Designing a minibinder against toxin YhaV

The target is toxin YhaV from Alteromonadales: MEGWSPEEQGARINGWHFYWYHLFQNYYLELLEEVESLLEKDPENFHHHSLYKLLDCITKSIQDRIATNPQHKDFILGNTLGRHNRHWKRVKQGLPNRYRMFFQFNKVPEANVVIAWINDKNTLRKAGSRSDVYEVFKKMLKRGDVPNSMDELLKATKIA

The starting binder is: MRRNRSFLESFASMSKDELIEALDEVIEEFEEVKKSGMDEEAKEHIINYLRFIIDFLKIIIQQA

Folding the sequences together gives this model.
């Protein structure tokens, strides 16, 4: 890991500055802790576990797909979150069935991506259900649990 | 191999300098695993997992 510097390279992946909103950050950290426990118990076989596979899918979606092109048509939601929320993007392909990971990005003044939230086993995609991932996320936006604009979302990741 | 990863339990209380030290420790473990004689398939996945931690810490340090 030669030449790494937080000030110069930070969290840049393929030219994009990545940030975690605290809901996603806490989710990812819990998943890391769970996989760490699996690795400790069985270093030879932990990679067969669904939690490791989920972690791998999430990470590769960020590093290989979003970082390559956050404007890719596969991330477009249209009116799924309502007509006023078309600026939200989500990852579907590449994640396990019924999981959705939500993000926003901008290119001005800098190329930034914020990963905001991913659902869990209690909020899987199920059309018509009150626990459906899209229904839950719409409520979170309405309640202010997640900042809706990219500017507010970025500010929330940078406030200590 | 992993017993120095206390940041996973208390990252919210770590200073930026402490996070950078944790990152250096994970990088050192990454290099040690690469040199080890463990099974190659398991090694590949452990290295992959350690990379996840490294990349996660880089972002946390940026935000700190």
């Amino acid at each position: 890991m030669e030449g790494w510097s937080p000030e110069e390279q930070g969290a840049r992946i393929n030219g994009w500055h990545f940030y975690w909103y605290h809901l996603f950050q806490n989710y990812y950290l819990e998943l890391l802790e769970e996989v760490e426990s699996l690795l400790e118990k069985d270093p030879e076989n932990f990679h067969h576990h669904s939690l490791y596979k989920l972690l791998d899918c999430i990470t590769k979606s960020i590093q290989d797909r979003i970082a390559t092109n956050p404007q890719h048509k596969d991330f477009i939601l249209g009116n799924t979150l309502g007509r006023h929320n078309r600026h939200w993007k989500r990852v579907k392909q590449g994640l396990p069935n019924r999981y959705r990971m939500f993000f926003q990005f901008n290119k001005v003044p800098e190329a930034n991506v914020v990963i905001a939230w991913i659902n869990d086993k209690n909020t899987l995609r199920k059309a018509g259900s009150r626990s459906d991932v899209y229904e839950v996320f719409k409520k979170m936006l309405k309640r202010g649990d997640v900042p809706n604009s990219m500017d507010e979302l970025l500010k929330a990741t940078k406030i200590a | 191999m992993r017993r120095n990863r206390s940041f996973l339990e208390s990252f919210a209380s770590m200073s930026k300098d402490e996070l950078i030290e944790a990152l250096d420790e994970v990088i050192e473990e990454f290099e040690e695993v690469k040199k080890s004689g463990m099974d190659e398939e398991a090694k590949e996945h452990i290295i992959n997992y350690l990379r996840f931690i490294i990349d996660f810490l880089k972002i946390i340090i940026q935000q700190a």

All structures here are computed, as is every verdict on whether a swap strengthens, weakens or preserves binding; nothing was measured.

1. In the binder's third helix, Phe56 rests on target Trp20, Gln25, Tyr28, Leu29 and Leu32, and Arg51 on Met1; Arg5 grazes Glu36. If we swap in Arg5Asn, Arg51Lys and Phe56Pro, is the binder predicted to hold on any differently? Result: Yes, it largely loses hold. No reliable binding position emerges. Proline, which disrupts helices, is the likeliest culprit, though it is not tested alone.

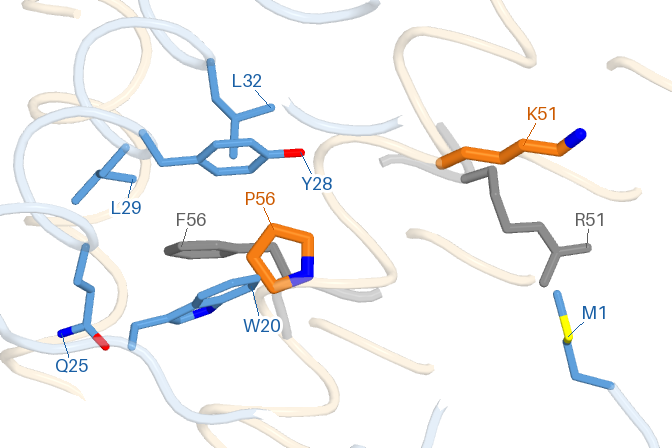
Phe56Pro and Arg51Lys, overlaid on the earlier pose near target Met1, Trp20 and Tyr28, with old side chains gray, new ones orange and target residues blue. Only one of the repeated predictions is pictured each time, with dashes for its possible hydrogen bonds; the text goes by what most predictions agree on, which may be fewer bonds.

2. Binder Ile27 touches target Met1, Ile46 meets Leu39 and Phe46, and Asn48 hydrogen-bonds to Tyr52 and Asp56. Would Ile27Glu, Ile46Phe and Asn48Val hurt the predicted grip? Result: Yes, they would weaken it. Glu27 finds no steady partner, Val48 cannot make those hydrogen bonds, and binder residues 46 and 49 both leave target Phe46. These losses may add up.

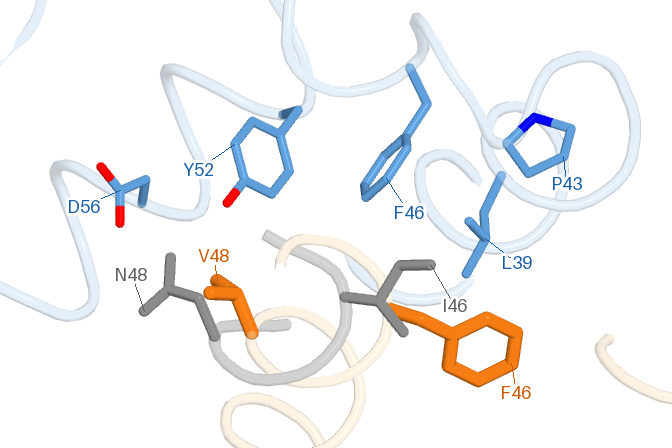
Ile46Phe and Asn48Val beside target Leu39, Phe46, Tyr52 and Asp56.

3. Binder Tyr49 hydrogen-bonds to target Leu32's backbone and Glu36, amid Val35, Leu39, Phe46 and Leu55. Arg51 touches Met1, and Ile59 covers Ala11 and strand residues 18 to 20. Do Tyr49Leu, Arg51Leu and Ile59Val compromise modelled binding? Result: No, they roughly match the best design so far. Leu49 keeps only Val35 and Leu39, Leu51 disengages, and Val59 loses Phe18. The remaining hydrophobic packing may suffice.

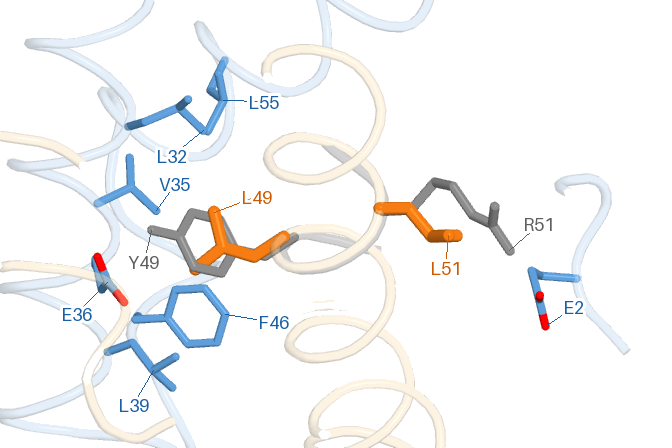
Tyr49Leu and Arg51Leu, with target Val35, Glu36, Leu39 and Phe46.

4. Binder Lys58, late in the third helix, lies against Trp4 in the target's N-terminal loop. Is Lys58Glu predicted to improve on the best design so far? Result: Yes, by a large margin, and it is carried forward. Glu58 touches target Gln9, while binder Arg51 and Ile54 take over Trp4. The loop may settle better this way, but the contacts do not explain why a negative charge helps so much.

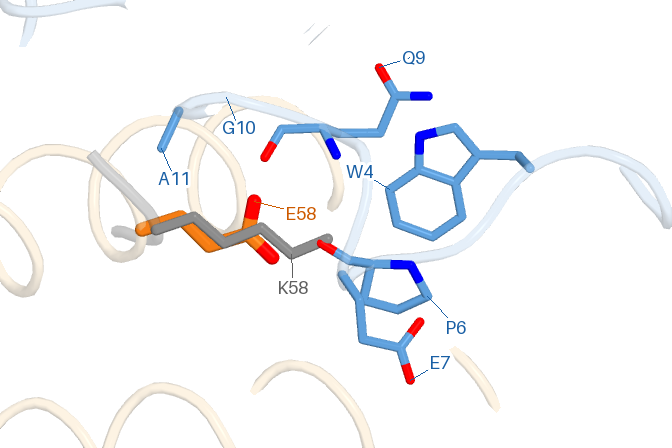
Lys58Glu beside target Trp4, Gln9 and Gly10.

5. Binder Arg2 brushes target Glu36 and Glu40, Glu41 hydrogen-bonds to His47, and Tyr49 sits among Leu32, Val35, Glu36, Leu39 and Phe46. Are Arg2Tyr, Glu41Gln and Tyr49Trp likely to hurt the interaction? Result: Yes, the prediction is far worse. Trp49 keeps the packing without the hydrogen bonds, Gln41 only grazes His47, and Tyr2 has no lasting contact. The binder shifts, perhaps to accommodate the bulkier ring, and its Asn48 loses its hydrogen bonds.

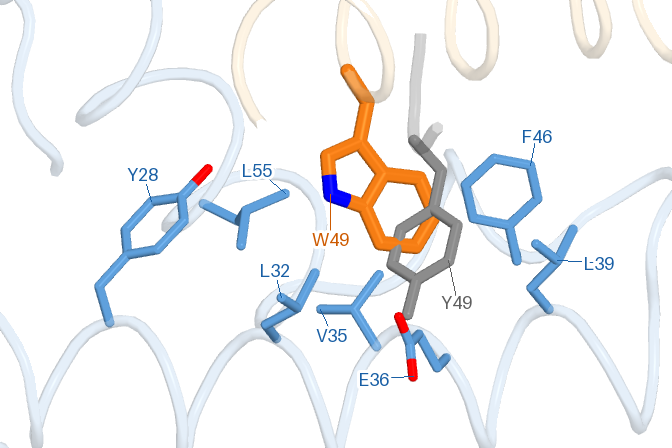
Tyr49Trp among target Leu32, Val35, Glu36, Leu39 and Phe46.

6. Binder His45 meets target Phe46 and His47 and hydrogen-bonds to Tyr52. Tyr49 bonds to Leu32 and Glu36, and Gln63 to the backbones of Trp20 and Thr157. Can a variant with His45Trp, Tyr49Met and Gln63Asn out-bind the best design so far? Result: No, it is predicted to fall far short. Its placement is too uncertain to assign contacts. Disturbing polar anchors at both ends of the helix may be too much.

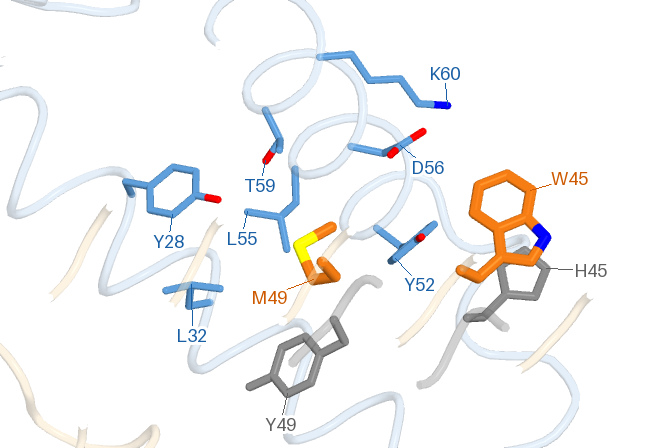
Tyr49Met and His45Trp, with target Leu32, Tyr52, Leu55 and Asp56.

7. Binder Phe56 occupies the patch formed by target Trp20, Gln25, Tyr28, Leu29 and Leu32. If we swap in Phe56Val, does the modelled hold change? Result: Not really; it is much as before. Valine still reaches Trp20, Tyr28 and Leu29, and binder Phe7 picks up Leu32. A smaller hydrophobic side chain seems enough here.

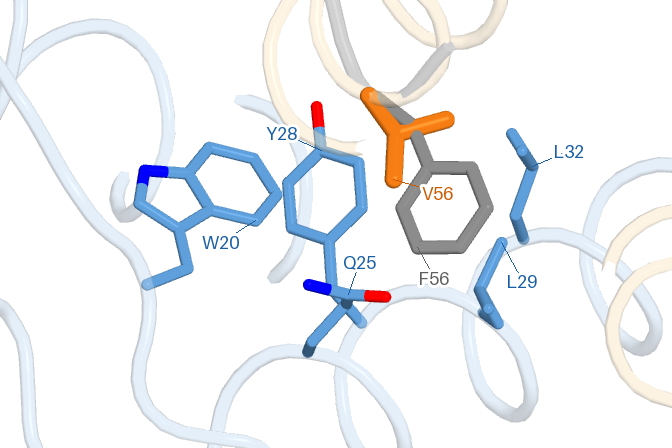
Phe56Val against target Trp20, Tyr28 and Leu29.

8. Binder Phe52, midway along the third helix, lies across target Tyr52, Leu55, Asp56 and Thr59. Would Phe52Val hurt the computed grip? Result: Yes, it would weaken it greatly. Valine keeps Leu55 and Thr59 but loses target Tyr52 and Asp56. It is probably too short to span this stretch of target helix.

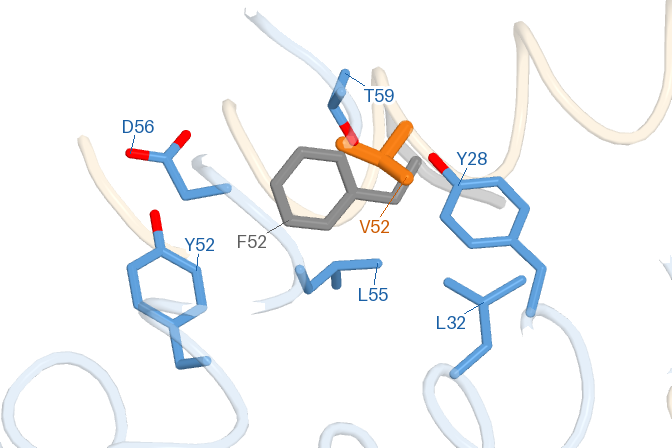
Phe52Val facing target Tyr52, Leu55, Asp56 and Thr59.

9. Binder Glu9 sits near the like charge of target Glu33, Glu41 hydrogen-bonds to His47, and Phe56 covers the patch around Trp20 and Leu29. Do Glu9Tyr, Glu41Ser and Phe56Asn compromise predicted binding? Result: Yes, severely. The binder has no dependable placement. Since valine is tolerated at 56, asparagine's polarity is a likelier problem than its size, though the other swaps may contribute.

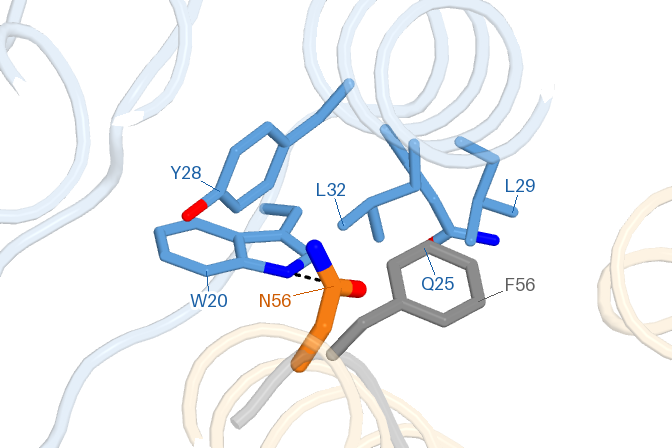
Phe56Asn near target Trp20, Tyr28, Leu29 and Leu32.

10. Binder Arg2 skims target Glu36 and Glu40, Ile59 contacts Ala11, Phe18 and Trp20, and Gln62 touches Tyr19 and hydrogen-bonds to His17 and Phe18's backbone. Are Arg2Lys, Ile59Val and Gln62Thr predicted to be an improvement? Result: No, the variant is roughly equal. Lys2 makes no steady contact, Val59 keeps Ala11 and Trp20, and Thr62 reaches only Ala11. A new salt bridge from binder Arg3 to target Glu36 may offset the losses.

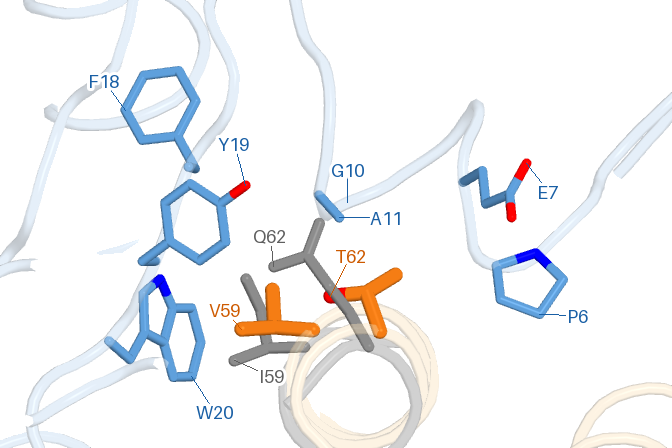
Ile59Val and Gln62Thr near target Ala11, Phe18, Tyr19 and Trp20.

11. Gln63, near the binder's C-terminus, rests on target Tyr19 and hydrogen-bonds to the backbones of Trp20 and Thr157. Is Gln63Glu likely to hurt the interaction? Result: Yes, predicted binding drops sharply. Glu63 keeps no steady contact. Glutamate has nearly glutamine's shape, but it is charged and cannot donate a hydrogen bond to a backbone carbonyl, which probably costs this anchor.

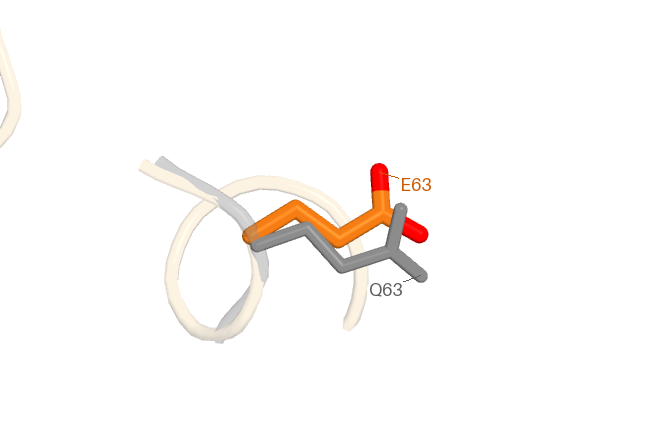
Gln63Glu, with the old binder laid onto the new pose and no target residue close enough to draw.

12. Leu8, in the binder's first helix, touches target Leu32, Glu33 and Glu36. Phe52 spans target Tyr52, Leu55, Asp56 and Thr59, and Asp55 hydrogen-bonds to target Gln63. Can Leu8Ile, Phe52Tyr and Asp55Phe beat the best design so far? Result: Yes, they are predicted to, and all are kept. Ile8 retains the same partners, binder Tyr52 hydrogen-bonds to Asp56, and Phe55 nestles among target Ile13, Trp20, Thr59, Ile62 and Gln63. Filling that largely hydrophobic site plausibly helps, though no swap is isolated.

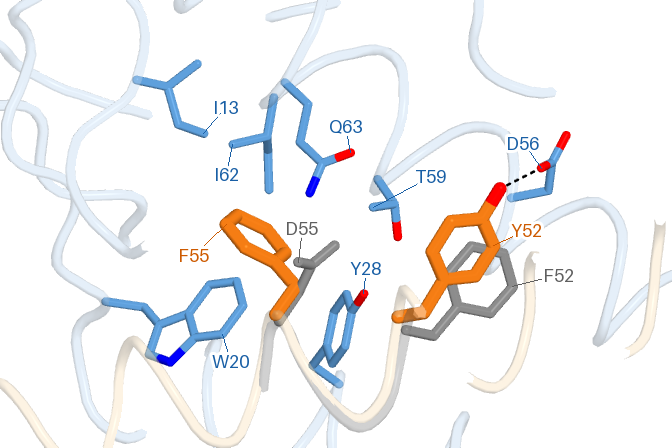
Phe52Tyr and Asp55Phe among target Ile13, Trp20, Asp56, Thr59 and Ile62.

13. Binder Glu9 leans on target Glu33, Ile54 on Trp4, and Gln62 on Ala11 and Tyr19, with a hydrogen bond to Phe18's backbone. If we swap in Glu9Lys, Ile54Lys and Gln62Thr, is the predicted hold any different? Result: Not really. Lys9 stays against Glu33, Lys54 leaves Trp4, and Thr62 keeps only Ala11. Binder Asn48 regains hydrogen bonds to target Tyr52 and Asp56, possibly compensating.

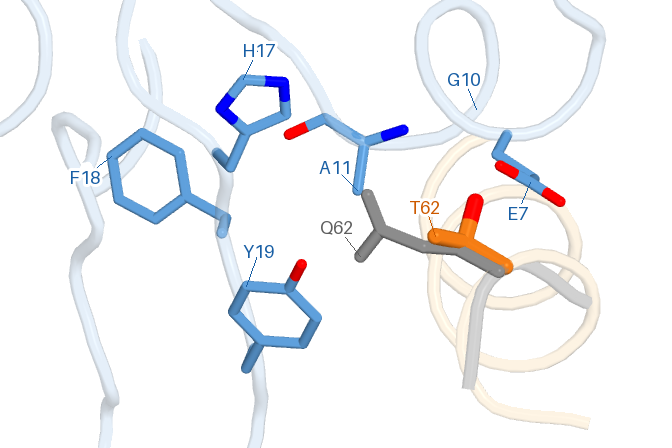
Gln62Thr near target Ala11, Phe18 and Tyr19.

14. Binder Asn48 now only grazes target Tyr52 and Asp56, Tyr49 bonds to the Leu32 and Glu36 backbones amid hydrophobic neighbors, and Ile59 touches Ala11 and Trp20. Would Asn48Gln, Tyr49Leu and Ile59Val hurt the grip? Result: No, computed binding holds steady. Gln48 remains marginal, Leu49 keeps Val35 and Leu39, and Val59 adds Phe18 and Tyr19. As in round 3, tyrosine's hydrogen bonds appear dispensable.

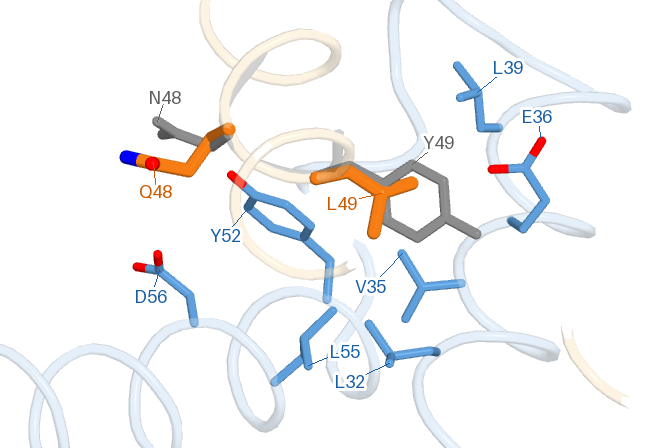
Tyr49Leu and Asn48Gln, with target Val35, Leu39, Tyr52 and Asp56.

15. Asp39, in the loop before the binder's third helix, has no regular target partner. Does Asp39Ser compromise modelled binding? Result: No, it matches the best design so far. Ser39 hydrogen-bonds to target Glu44 through both backbone and side chain, but such peripheral bonds probably add little because water competes for them.

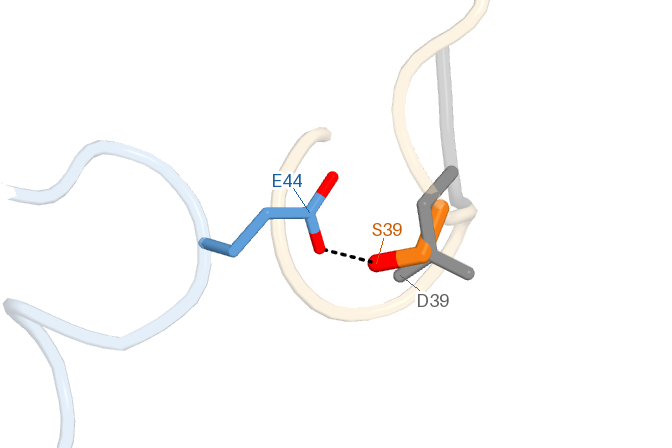
Asp39Ser beside target Glu44.

16. Binder Arg2 has no steady contact, Tyr52 lies on target Leu55 and Thr59 and hydrogen-bonds to Asp56, and Ile59 touches Ala11 and Trp20. Are Arg2Met, Tyr52Lys and Ile59Val predicted to improve on the best design so far? Result: Yes, and all are carried forward. Lys52 stretches along target Tyr52 and Leu55, forms a salt bridge with Asp56 and hydrogen-bonds to Thr59. Val59 adds Phe18 and Tyr19, while Met2 stays free, and binder Arg3 pairs with target Glu36. Lysine's reach and charge are the likeliest cause, since earlier variants with Val59 only tie, but this is unproven.

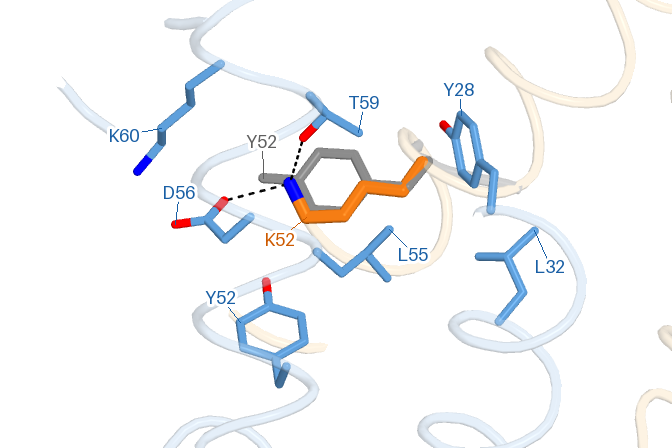
Tyr52Lys facing target Tyr52, Leu55, Asp56 and Thr59.

The best design overall comes from round 16 and is predicted to bind far better than the start. It carries Arg2Met, Leu8Ile, Phe52Lys, Asp55Phe, Lys58Glu and Ile59Val: MMRNRSFIESFASMSKDELIEALDEVIEEFEEVKKSGMDEEAKEHIINYLRKIIFFLEVIIQQA

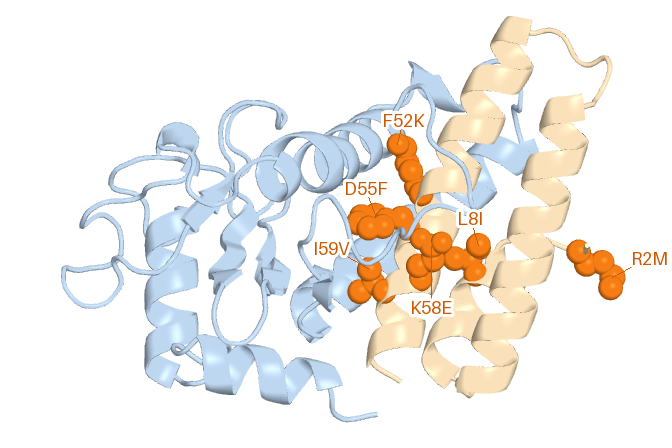
The final complex, with the target pale blue, the binder pale orange and side chains that differ from the start as orange spheres.

The predictions favor an interface carried by the binder's third helix. Position 52 wants a side chain long enough to span target Leu55, Asp56 and Thr59, and the best design uses lysine to pair with Asp56. Glutamate beats lysine at 58, beside the target's N-terminal loop, and glutamine suits 63, where it bonds to the target backbone. Phenylalanine at 55 fits against target Ile13, Trp20 and Ile62, though it is never tested alone. Positions 49, 56 and 59 appear to want hydrophobic side chains but tolerate smaller ones: leucine at 49, valine at the other two.

The clearest swaps to avoid are valine at 52 and glutamate at 63. Proline or asparagine at 56, tryptophan at 45 or 49, methionine at 49 and asparagine at 63 are also suspect, but appear only alongside other swaps in variants with much weaker predicted binding.